Nanobody design against a phosphopantetheine-binding protein

The starting design is a 118-residue nanobody that sits against a largely helical face of its target, a phosphopantetheine-binding protein from Actinomycetes. The structures and binding effects described here are all predicted, and none is measured.

Target sequence: MRDSSPADTRSHVRNEVAELLGIAAVEIDDDDDLLDHGLDSIRLMMLADRWRADGGPDAMALMADRRISAWADLLR

Starting nanobody: QVQLVESGGGLVQAGGSLRLSCAASGSSLSIYVVGWYRQAPGKQRDFLAVIATDGVTIYADSVKGRFTISRDNAKNTAYLQMNSLKVEDTAVYYCAAATRSDAQRVYWGQGTQVTVSS

Modelled complex:
Amino acid sequence: MRDSSPADTRSHVRNEVAELLGIAAVEIDDDDDLLDHGLDSIRLMMLADRWRADGGPDAMALMADRRISAWADLLR
Amino acid sequence: QVQLVESGGGLVQAGGSLRLSCAASGSSLSIYVVGWYRQAPGKQRDFLAVIATDGVTIYADSVKGRFTISRDNAKNTAYLQMNSLKVEDTAVYYCAAATRSDAQRVYWGQGTQVTVSS
Repeated sequence: MRDSSPADTRSHVRNEVAELLGIAAVEIDDDDDLLDHGLDSIRLMMLADRWRADGGPDAMALMADRRISAWADLLR
Repeated sequence: QVQLVESGGGLVQAGGSLRLSCAASGSSLSIYVVGWYRQAPGKQRDFLAVIATDGVTIYADSVKGRFTISRDNAKNTAYLQMNSLKVEDTAVYYCAAATRSDAQRVYWGQGTQVTVSS
């Protein structure tokens, strides 16, 4: 990831997750377990594929800790 | 660091079943998320399944309903039960592991060959 601030990365992750789940970004707390918001295999694999193109984590890394804050750390 | 060794691969007829094992050493598997992947010649490595430390599982659509990932922390081993095998399942199968605290560091096994004949 290029030199991005933690807040910028977190916002990008939040927005992408909210878009895929079909909910407003404000409905998700950064430390919520994303399975509680309806994240499923299909959406998780879409995110993993999208982020792998930019050197990001795969599905296994995303399942290690399923929170926006954790995913943002992986993308930095 | 954890070391992973896959076993249980081999030749099987289409429609058959096979159970792969992923034996871990050097660390307790209980702190790891464990995944299974496969790679056919000339293709990219494909994700198949993952089991989190809390037991939640995610499967790729191509294997959902046919493959089951499980773990036995007392034996320090994870498994992939493969049913209704198809010729297109032919590949080298890898297990992989990562911890929550360092999820970008993925540990890989050396792989086990699965060949499904018609």

Numbering runs sequentially along each chain, without an antibody scheme. The nanobody's Val33 in CDR1, Val50 in CDR2, and Ala96 and Val106 in CDR3 gather around the target's Met60. From the framework, Phe47 meets the target's Met45 and Ala59, and Tyr37 hydrogen-bonds to its Asp58. The nanobody's Asp54 and Arg100 form salt bridges with the target's Arg66 and Asp65, respectively. Each variant mutates the template, the best nanobody so far, and is compared with it.

What do T99N and Q104L do in CDR3? Thr99 grazes the target's Ala64, while Gln104 rests on the target's Leu74 and hydrogen-bonds to its backbone. Predicted affinity falls, and the starting design remains the template. Asn99 finds no lasting partner. Leu104 still meets Leu74 but has no polar group to make the hydrogen bond, which may explain the loss.

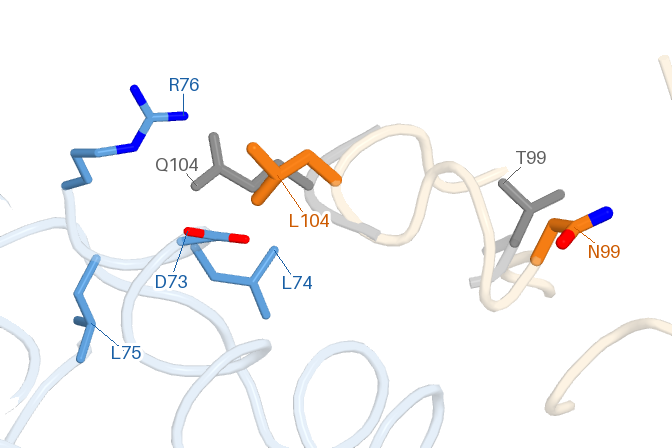
Q104L and T99N near the target's Asp73, Leu74, Leu75 and Arg76, with old side chains gray, new ones orange and target residues blue. Here and below, any dashes link polar atoms that lie close in one sampled model; the description keeps to bonds found in a majority of the models.

How do V56I, I58V and T99R fare together? Val56 touches the target's Leu35, Ile58 its Ser41 and Met63, and Thr99 just reaches its Ala64. The set is predicted to improve binding and becomes the template. Ile56 adds the target's Met63, and the smaller Val58 adds its Leu44 and Met45, suggesting a closer fit between CDR2 and this hydrophobic patch. Arg99 stays peripheral. Elsewhere, Gln104 moves its hydrogen bond to the target's Asp73 backbone, while Val33 and Ala103 loosen their contacts with its Met60 and Ala61.

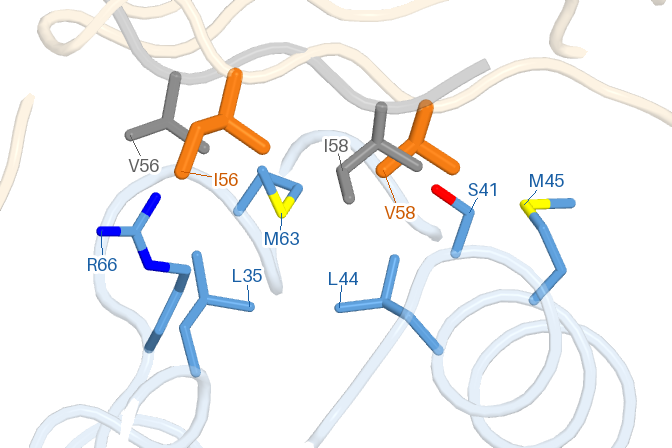
I58V and V56I beside the target's Leu35, Ser41, Leu44, Met45 and Met63.

What follows from D54L, V58P and Y59M? Asp54 pairs with the target's Arg66, Val58 lies against its Ser41, Leu44, Met45 and Met63, and Tyr59 brushes its Met45. Predicted affinity falls sharply, so the template stays. Leu54 cannot form the salt bridge, Pro58 loses Leu44, and Met59 makes no steady contact. Both charge pairing and hydrophobic fit probably suffer.

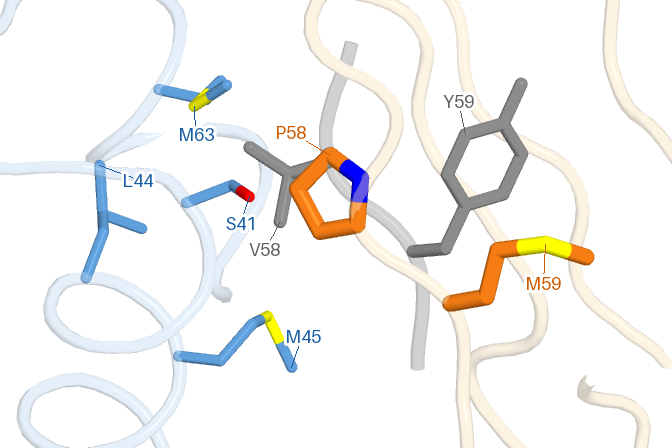
V58P and Y59M with the target's Ser41, Leu44, Met45 and Met63.

What about A52S, V58I and R99N? Ala52 lightly touches the target's Met63 and Arg66, Val58 occupies the patch around its Leu44, and Arg99 skims its Ala64. This variant is predicted to impair binding severely and is dropped. It has no reliable modelled position on the target, so contacts cannot show which mutation is responsible.

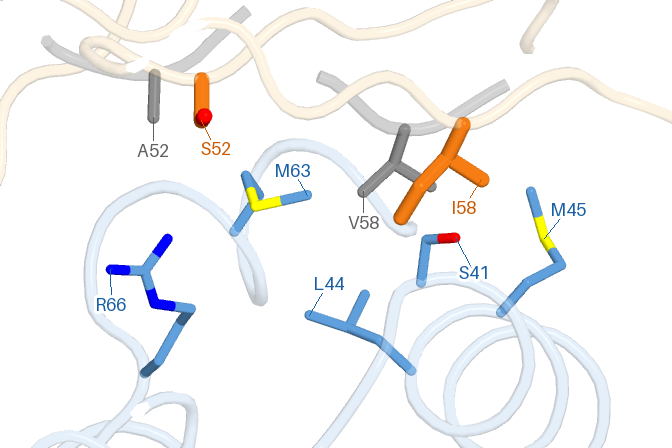
V58I and A52S near the target's Ser41, Leu44, Met45, Met63 and Arg66.

How does V58L combine with R100S? Val58 reaches the target's Met63 and the patch beside it, while Arg100 lies against its Asp65, close to the like-charged Arg67. The pair lowers predicted affinity and is not kept. Leu58 loses Met63, and Gln104 loses its hydrogen bond. Ser100 still touches Asp65, and removing the positive charge may sacrifice attraction there even as it relieves repulsion from Arg67.

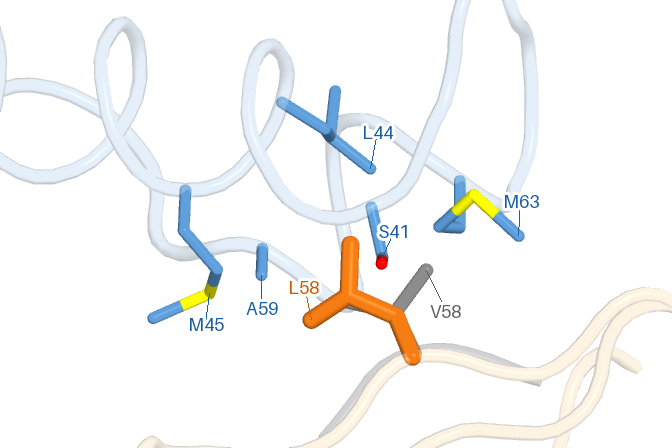
V58L among the target's Ser41, Leu44, Met45, Ala59 and Met63.

What happens with T57N and A96M? Thr57 grazes the target's Ser41, and Ala96 sits against its Met60. Binding is predicted to weaken, leaving the template in place. Both new residues keep the same partners. Val33 regains the target's Met60, but Val106 loses it and Gln104 loses its hydrogen bond, perhaps because the longer methionine displaces its CDR3 neighbours.

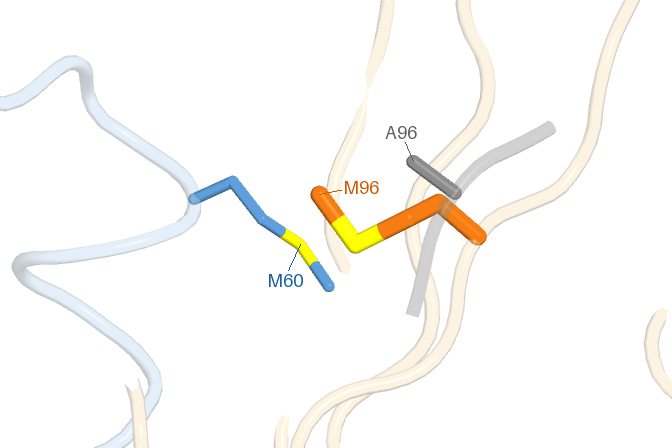
A96M next to the target's Met60.

What is the effect of G35I with T57D? Gly35 makes faint contact with the target's Met60, as Thr57 does with its Ser41. Predicted affinity falls steeply, and the template is retained. The modelled complex is too uncertain to read. Isoleucine could crowd the space near Met60, although the new charge at 57 could also contribute.

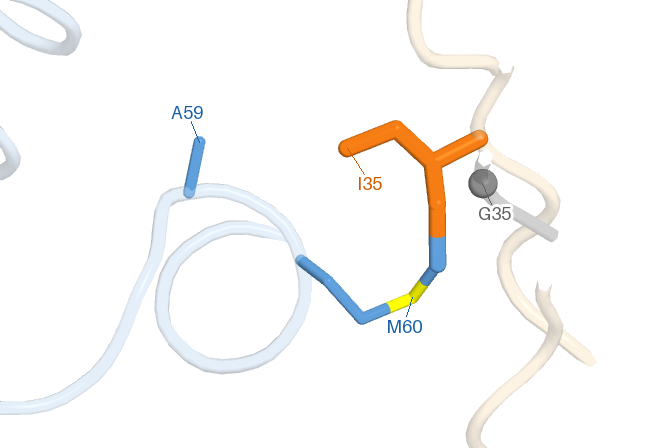
G35I near the target's Ala59 and Met60.

Where do D54W and A103R lead? Asp54 bridges to the target's Arg66, and Ala103 skims its Ala61, Ala64 and Leu74. They are predicted to impair binding greatly and are set aside. No dependable binding arrangement emerges. Tryptophan cannot supply the negative charge, and arginine brings bulk and charge to a nonpolar surface, so either could be costly.

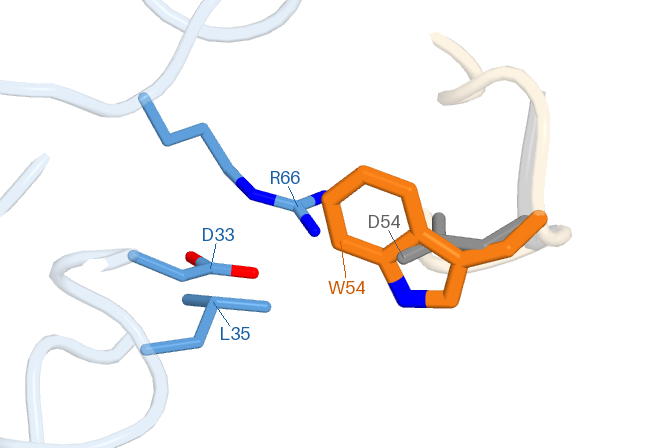
D54W superimposed on the template's pose, with the target's Asp33, Leu35 and Arg66.

How do V33S, G35A and Y59R compare with the template? Val33 contacts the target's Ala64, while Gly35 and Tyr59 only brush its Met60 and Met45. Predicted affinity is essentially unchanged, and the template stands. Ser33 keeps Ala64, Arg59 remains marginal, and Ala35 settles against Met60. There seems to be room for a methyl group at 35, though offsetting effects are possible.

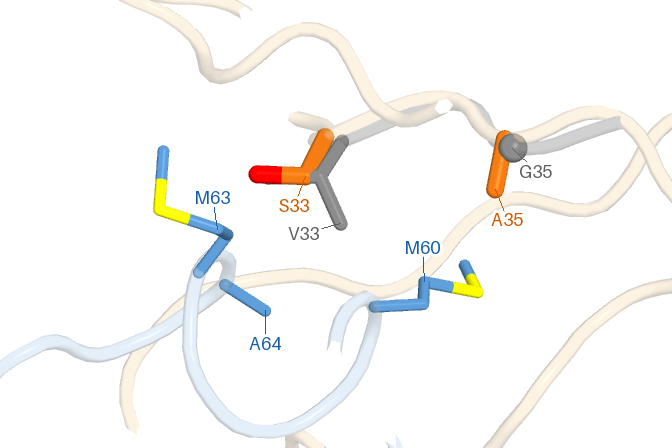
V33S and G35A with the target's Met60, Met63 and Ala64.

What comes of Q104Y and V106P? Gln104 touches the target's Leu74 and hydrogen-bonds to its Asp73 backbone, while Val106 leans on its Met60. Predicted affinity rises substantially, making this variant the template. Tyr104 gives up the hydrogen bond but spreads across the target's Met60, Ala61, Ala64 and Leu74. Pro106 largely withdraws from Met60, which Phe47 now reaches. The ring's broad cover of nonpolar surface is a likely reason, though proline may help by shaping the loop.

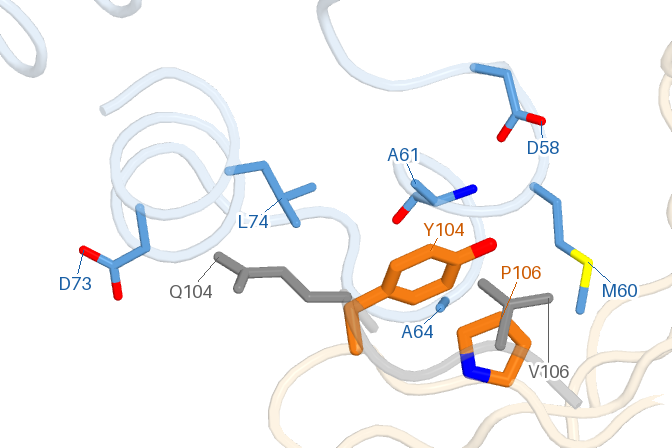
Q104Y and V106P beside the target's Met60, Ala61, Ala64, Asp73 and Leu74.

What if V58I and Y104Q restore the starting residues? Val58 sits in the target's Leu44 patch, and Tyr104 spans its Met60, Ala61, Ala64 and Leu74. The reversal is predicted to impair binding heavily and is not adopted. Ile58 loses Leu44, Gln104 retains only Leu74, and Phe47 leaves Met60. Pro106 is still present, so it apparently cannot sustain the gain without the other two residues.

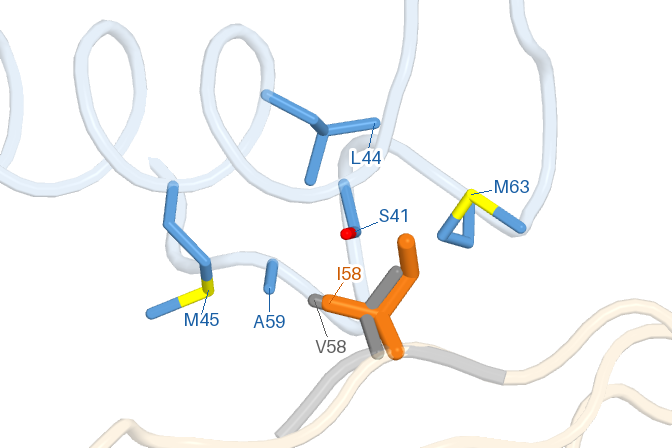
V58I with the target's Ser41, Leu44, Met45, Ala59 and Met63.

How does the design respond to V34T, G35V and V50T? Val34 and Gly35 graze the target's Met60, and Val50 rests on its Met60 and Met63. Predicted affinity drops a long way, so the template holds. The variant cannot be placed with confidence. A hydroxyl beside the methionines may be unfavorable, and valine at 35 may crowd the site, as suspected for isoleucine.

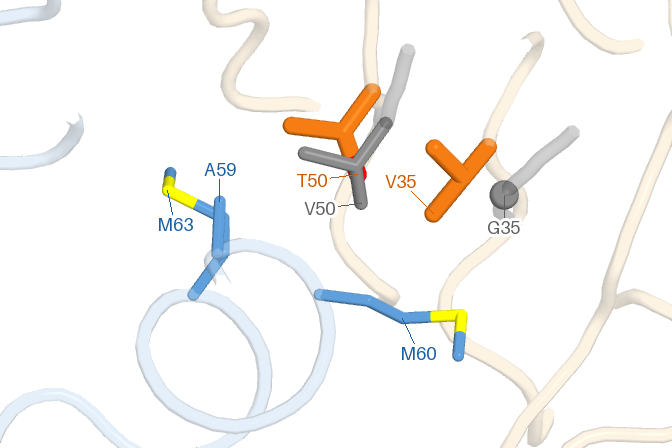
V50T and G35V near the target's Ala59, Met60 and Met63.

What do V58I, A98D and Y104Q produce? Val58 meets the target's Leu44 patch, Ala98 lightly touches its Met60, and Tyr104 covers the surface from Met60 to Leu74. Predicted binding is far weaker, and the variant is discarded. The nanobody shifts, bringing Ile58 to the target's Met46 and leaving Gln104 grazing its Met63. Asp98 hydrogen-bonds to the target's Ser41 and touches its Ile42 and the like-charged Asp40. These contacts apparently do not make up for the original fit.

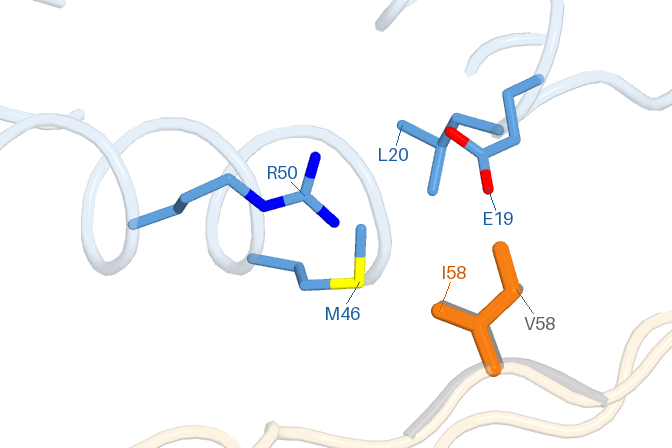
V58I, with the template overlaid on the variant's pose, near the target's Glu19, Leu20, Met46 and Arg50.

What results from V58L, R100H and Y104W? Val58 contacts the target's Leu44 patch, Arg100 forms a salt bridge with its Asp65, and Tyr104 lies over its Met60, Ala61, Ala64 and Leu74. Predicted affinity falls markedly, and the template carries on. Leu58 keeps valine's partners, but His100 lacks the salt bridge, Trp104 holds only Leu74, and Phe47 loses Met60. An aromatic ring alone seems insufficient at 104, where shape may matter too.

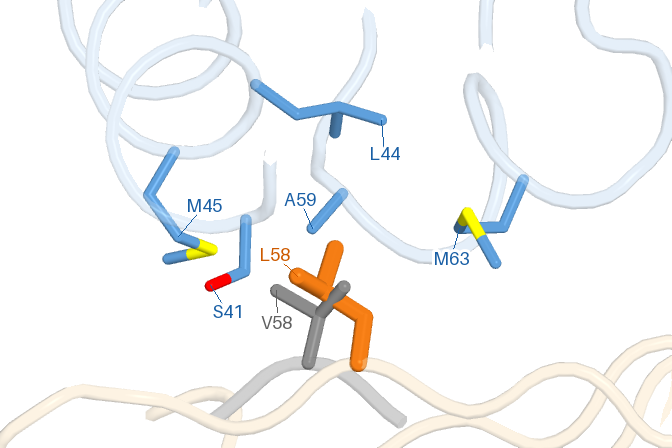
V58L beside the target's Ser41, Leu44, Met45, Ala59 and Met63.

And V50L with Y59F? Val50 touches the target's Met60 and Met63, while Tyr59 skims its Met45. Predicted binding stays about level, with no change of template. Leu50 adds the target's Ala59, and Phe59 remains peripheral. Val33 and Ala52 gain the target's Met63 as Ile56 and Val58 lose it, and Val33 leaves its Ala64. The contacts appear to be redistributed with little net benefit.

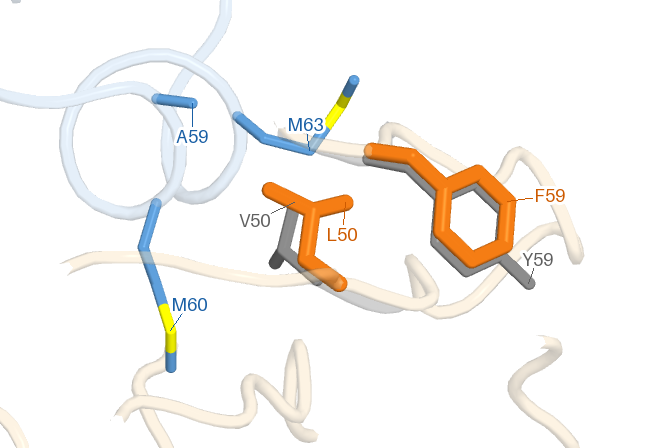
V50L and Y59F with the target's Ala59, Met60 and Met63.

How do V33L, I56N and Y104L play out? Val33 meets the target's Ala64, Ile56 its Leu35 and Met63, and Tyr104 the surface from Met60 to Leu74. They are predicted to impair binding considerably and are not carried forward. Leu33 gains Met63, Ala103 gains the target's Ala61, and Tyr59's backbone hydrogen-bonds to its Ser41. However, Asn56 loses Met63, Leu104 keeps only Leu74, and Phe47 leaves Met60. The lost hydrophobic cover probably outweighs the additions.

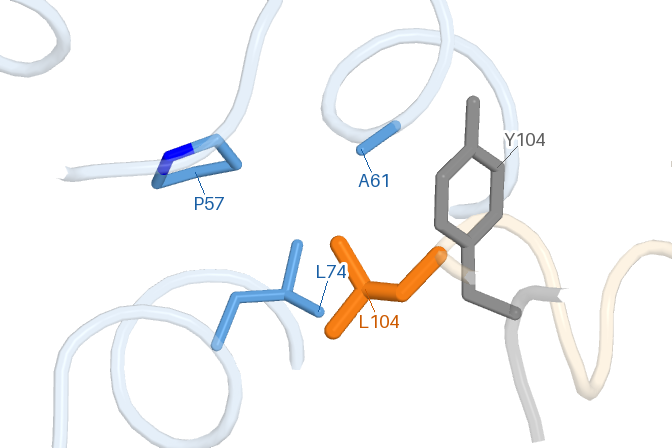
Y104L, with the template overlaid on the variant's pose, near the target's Pro57, Ala61 and Leu74.

What is the result of D54G and A97P? Asp54 pairs with the target's Arg66, and Ala97 brushes its Met60. Predicted affinity is greatly reduced, and the template is kept. The model gives no trustworthy pose. Glycine removes the charge and proline may distort the base of CDR3, but their effects cannot be separated.

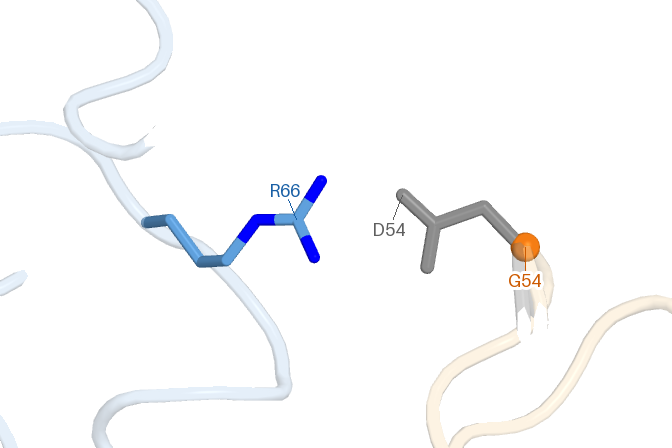
D54G superimposed on the template's pose, beside the target's Arg66.

What changes with V58I and R100W? Val58 touches the target's Leu44 patch, and Arg100 bridges to its Asp65 near Arg67. A large fall in predicted affinity leaves the template as it is. Ile58 again misses Leu44. Trp100 contacts Asp65 and the target's Ala70 but forms no salt bridge, so the added surface seems unable to offset the two losses.

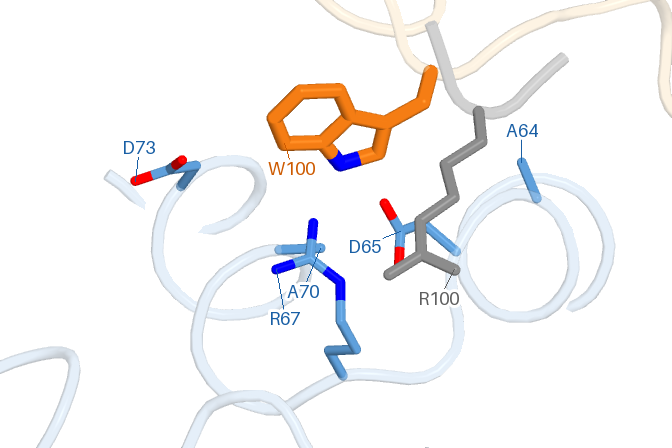
R100W among the target's Ala64, Asp65, Arg67, Ala70 and Asp73.

How do D54S, A98D and Y104G perform? Asp54 pairs with the target's Arg66, Ala98 grazes its Met60, and Tyr104 covers its Met60, Ala61, Ala64 and Leu74. The combination is predicted to impair binding severely and is left behind. Its placement is uncertain, plausibly because it removes both a salt bridge and the ring while adding charge beside a hydrophobic residue.

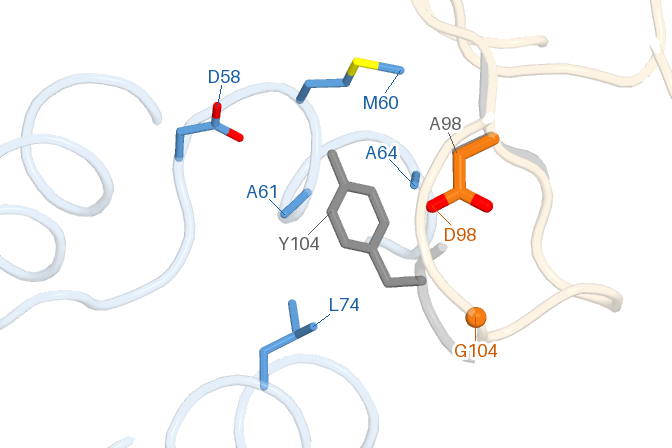
Y104G and A98D superimposed on the template's pose, with the target's Asp58, Met60, Ala61, Ala64 and Leu74.

The best design overall carries V56I, I58V, T99R, Q104Y and V106P. Its predicted binding is far better than that of the starting nanobody, and its interface is modelled with confidence.

Final nanobody: QVQLVESGGGLVQAGGSLRLSCAASGSSLSIYVVGWYRQAPGKQRDFLAVIATDGITVYADSVKGRFTISRDNAKNTAYLQMNSLKVEDTAVYYCAAARRSDAYRPYWGQGTQVTVSS

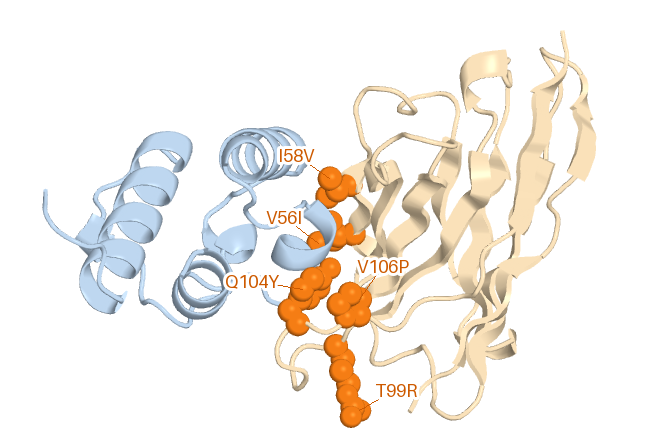
The whole final complex, with the target pale blue, the nanobody pale orange and side chains that differ from the start shown as orange spheres.

The predictions favor close hydrophobic cover of the target's Met60 and Met63. On the nanobody, that means tyrosine at 104 to span the target's Met60, Ala61, Ala64 and Leu74, supported by Tyr37, Phe47, Ala96 and valine or leucine at 50. In CDR2, they favor isoleucine at 56 for the target's Leu35 and Met63, and compact valine at 58 for its Ser41, Leu44, Met45 and Met63. Around this core, they favor keeping Asp54 opposite the target's Arg66, Arg100 opposite its Asp65, and Tyr37's hydrogen bond to its Asp58.

Nanobody positions 33 and 59 look more tolerant. The predictions argue against anything larger than alanine at 35, aspartate at 98, the loss of either charge pair, and the tested replacements for Val58 and Tyr104. Every variant combines mutations, so these preferences for individual positions remain inferences.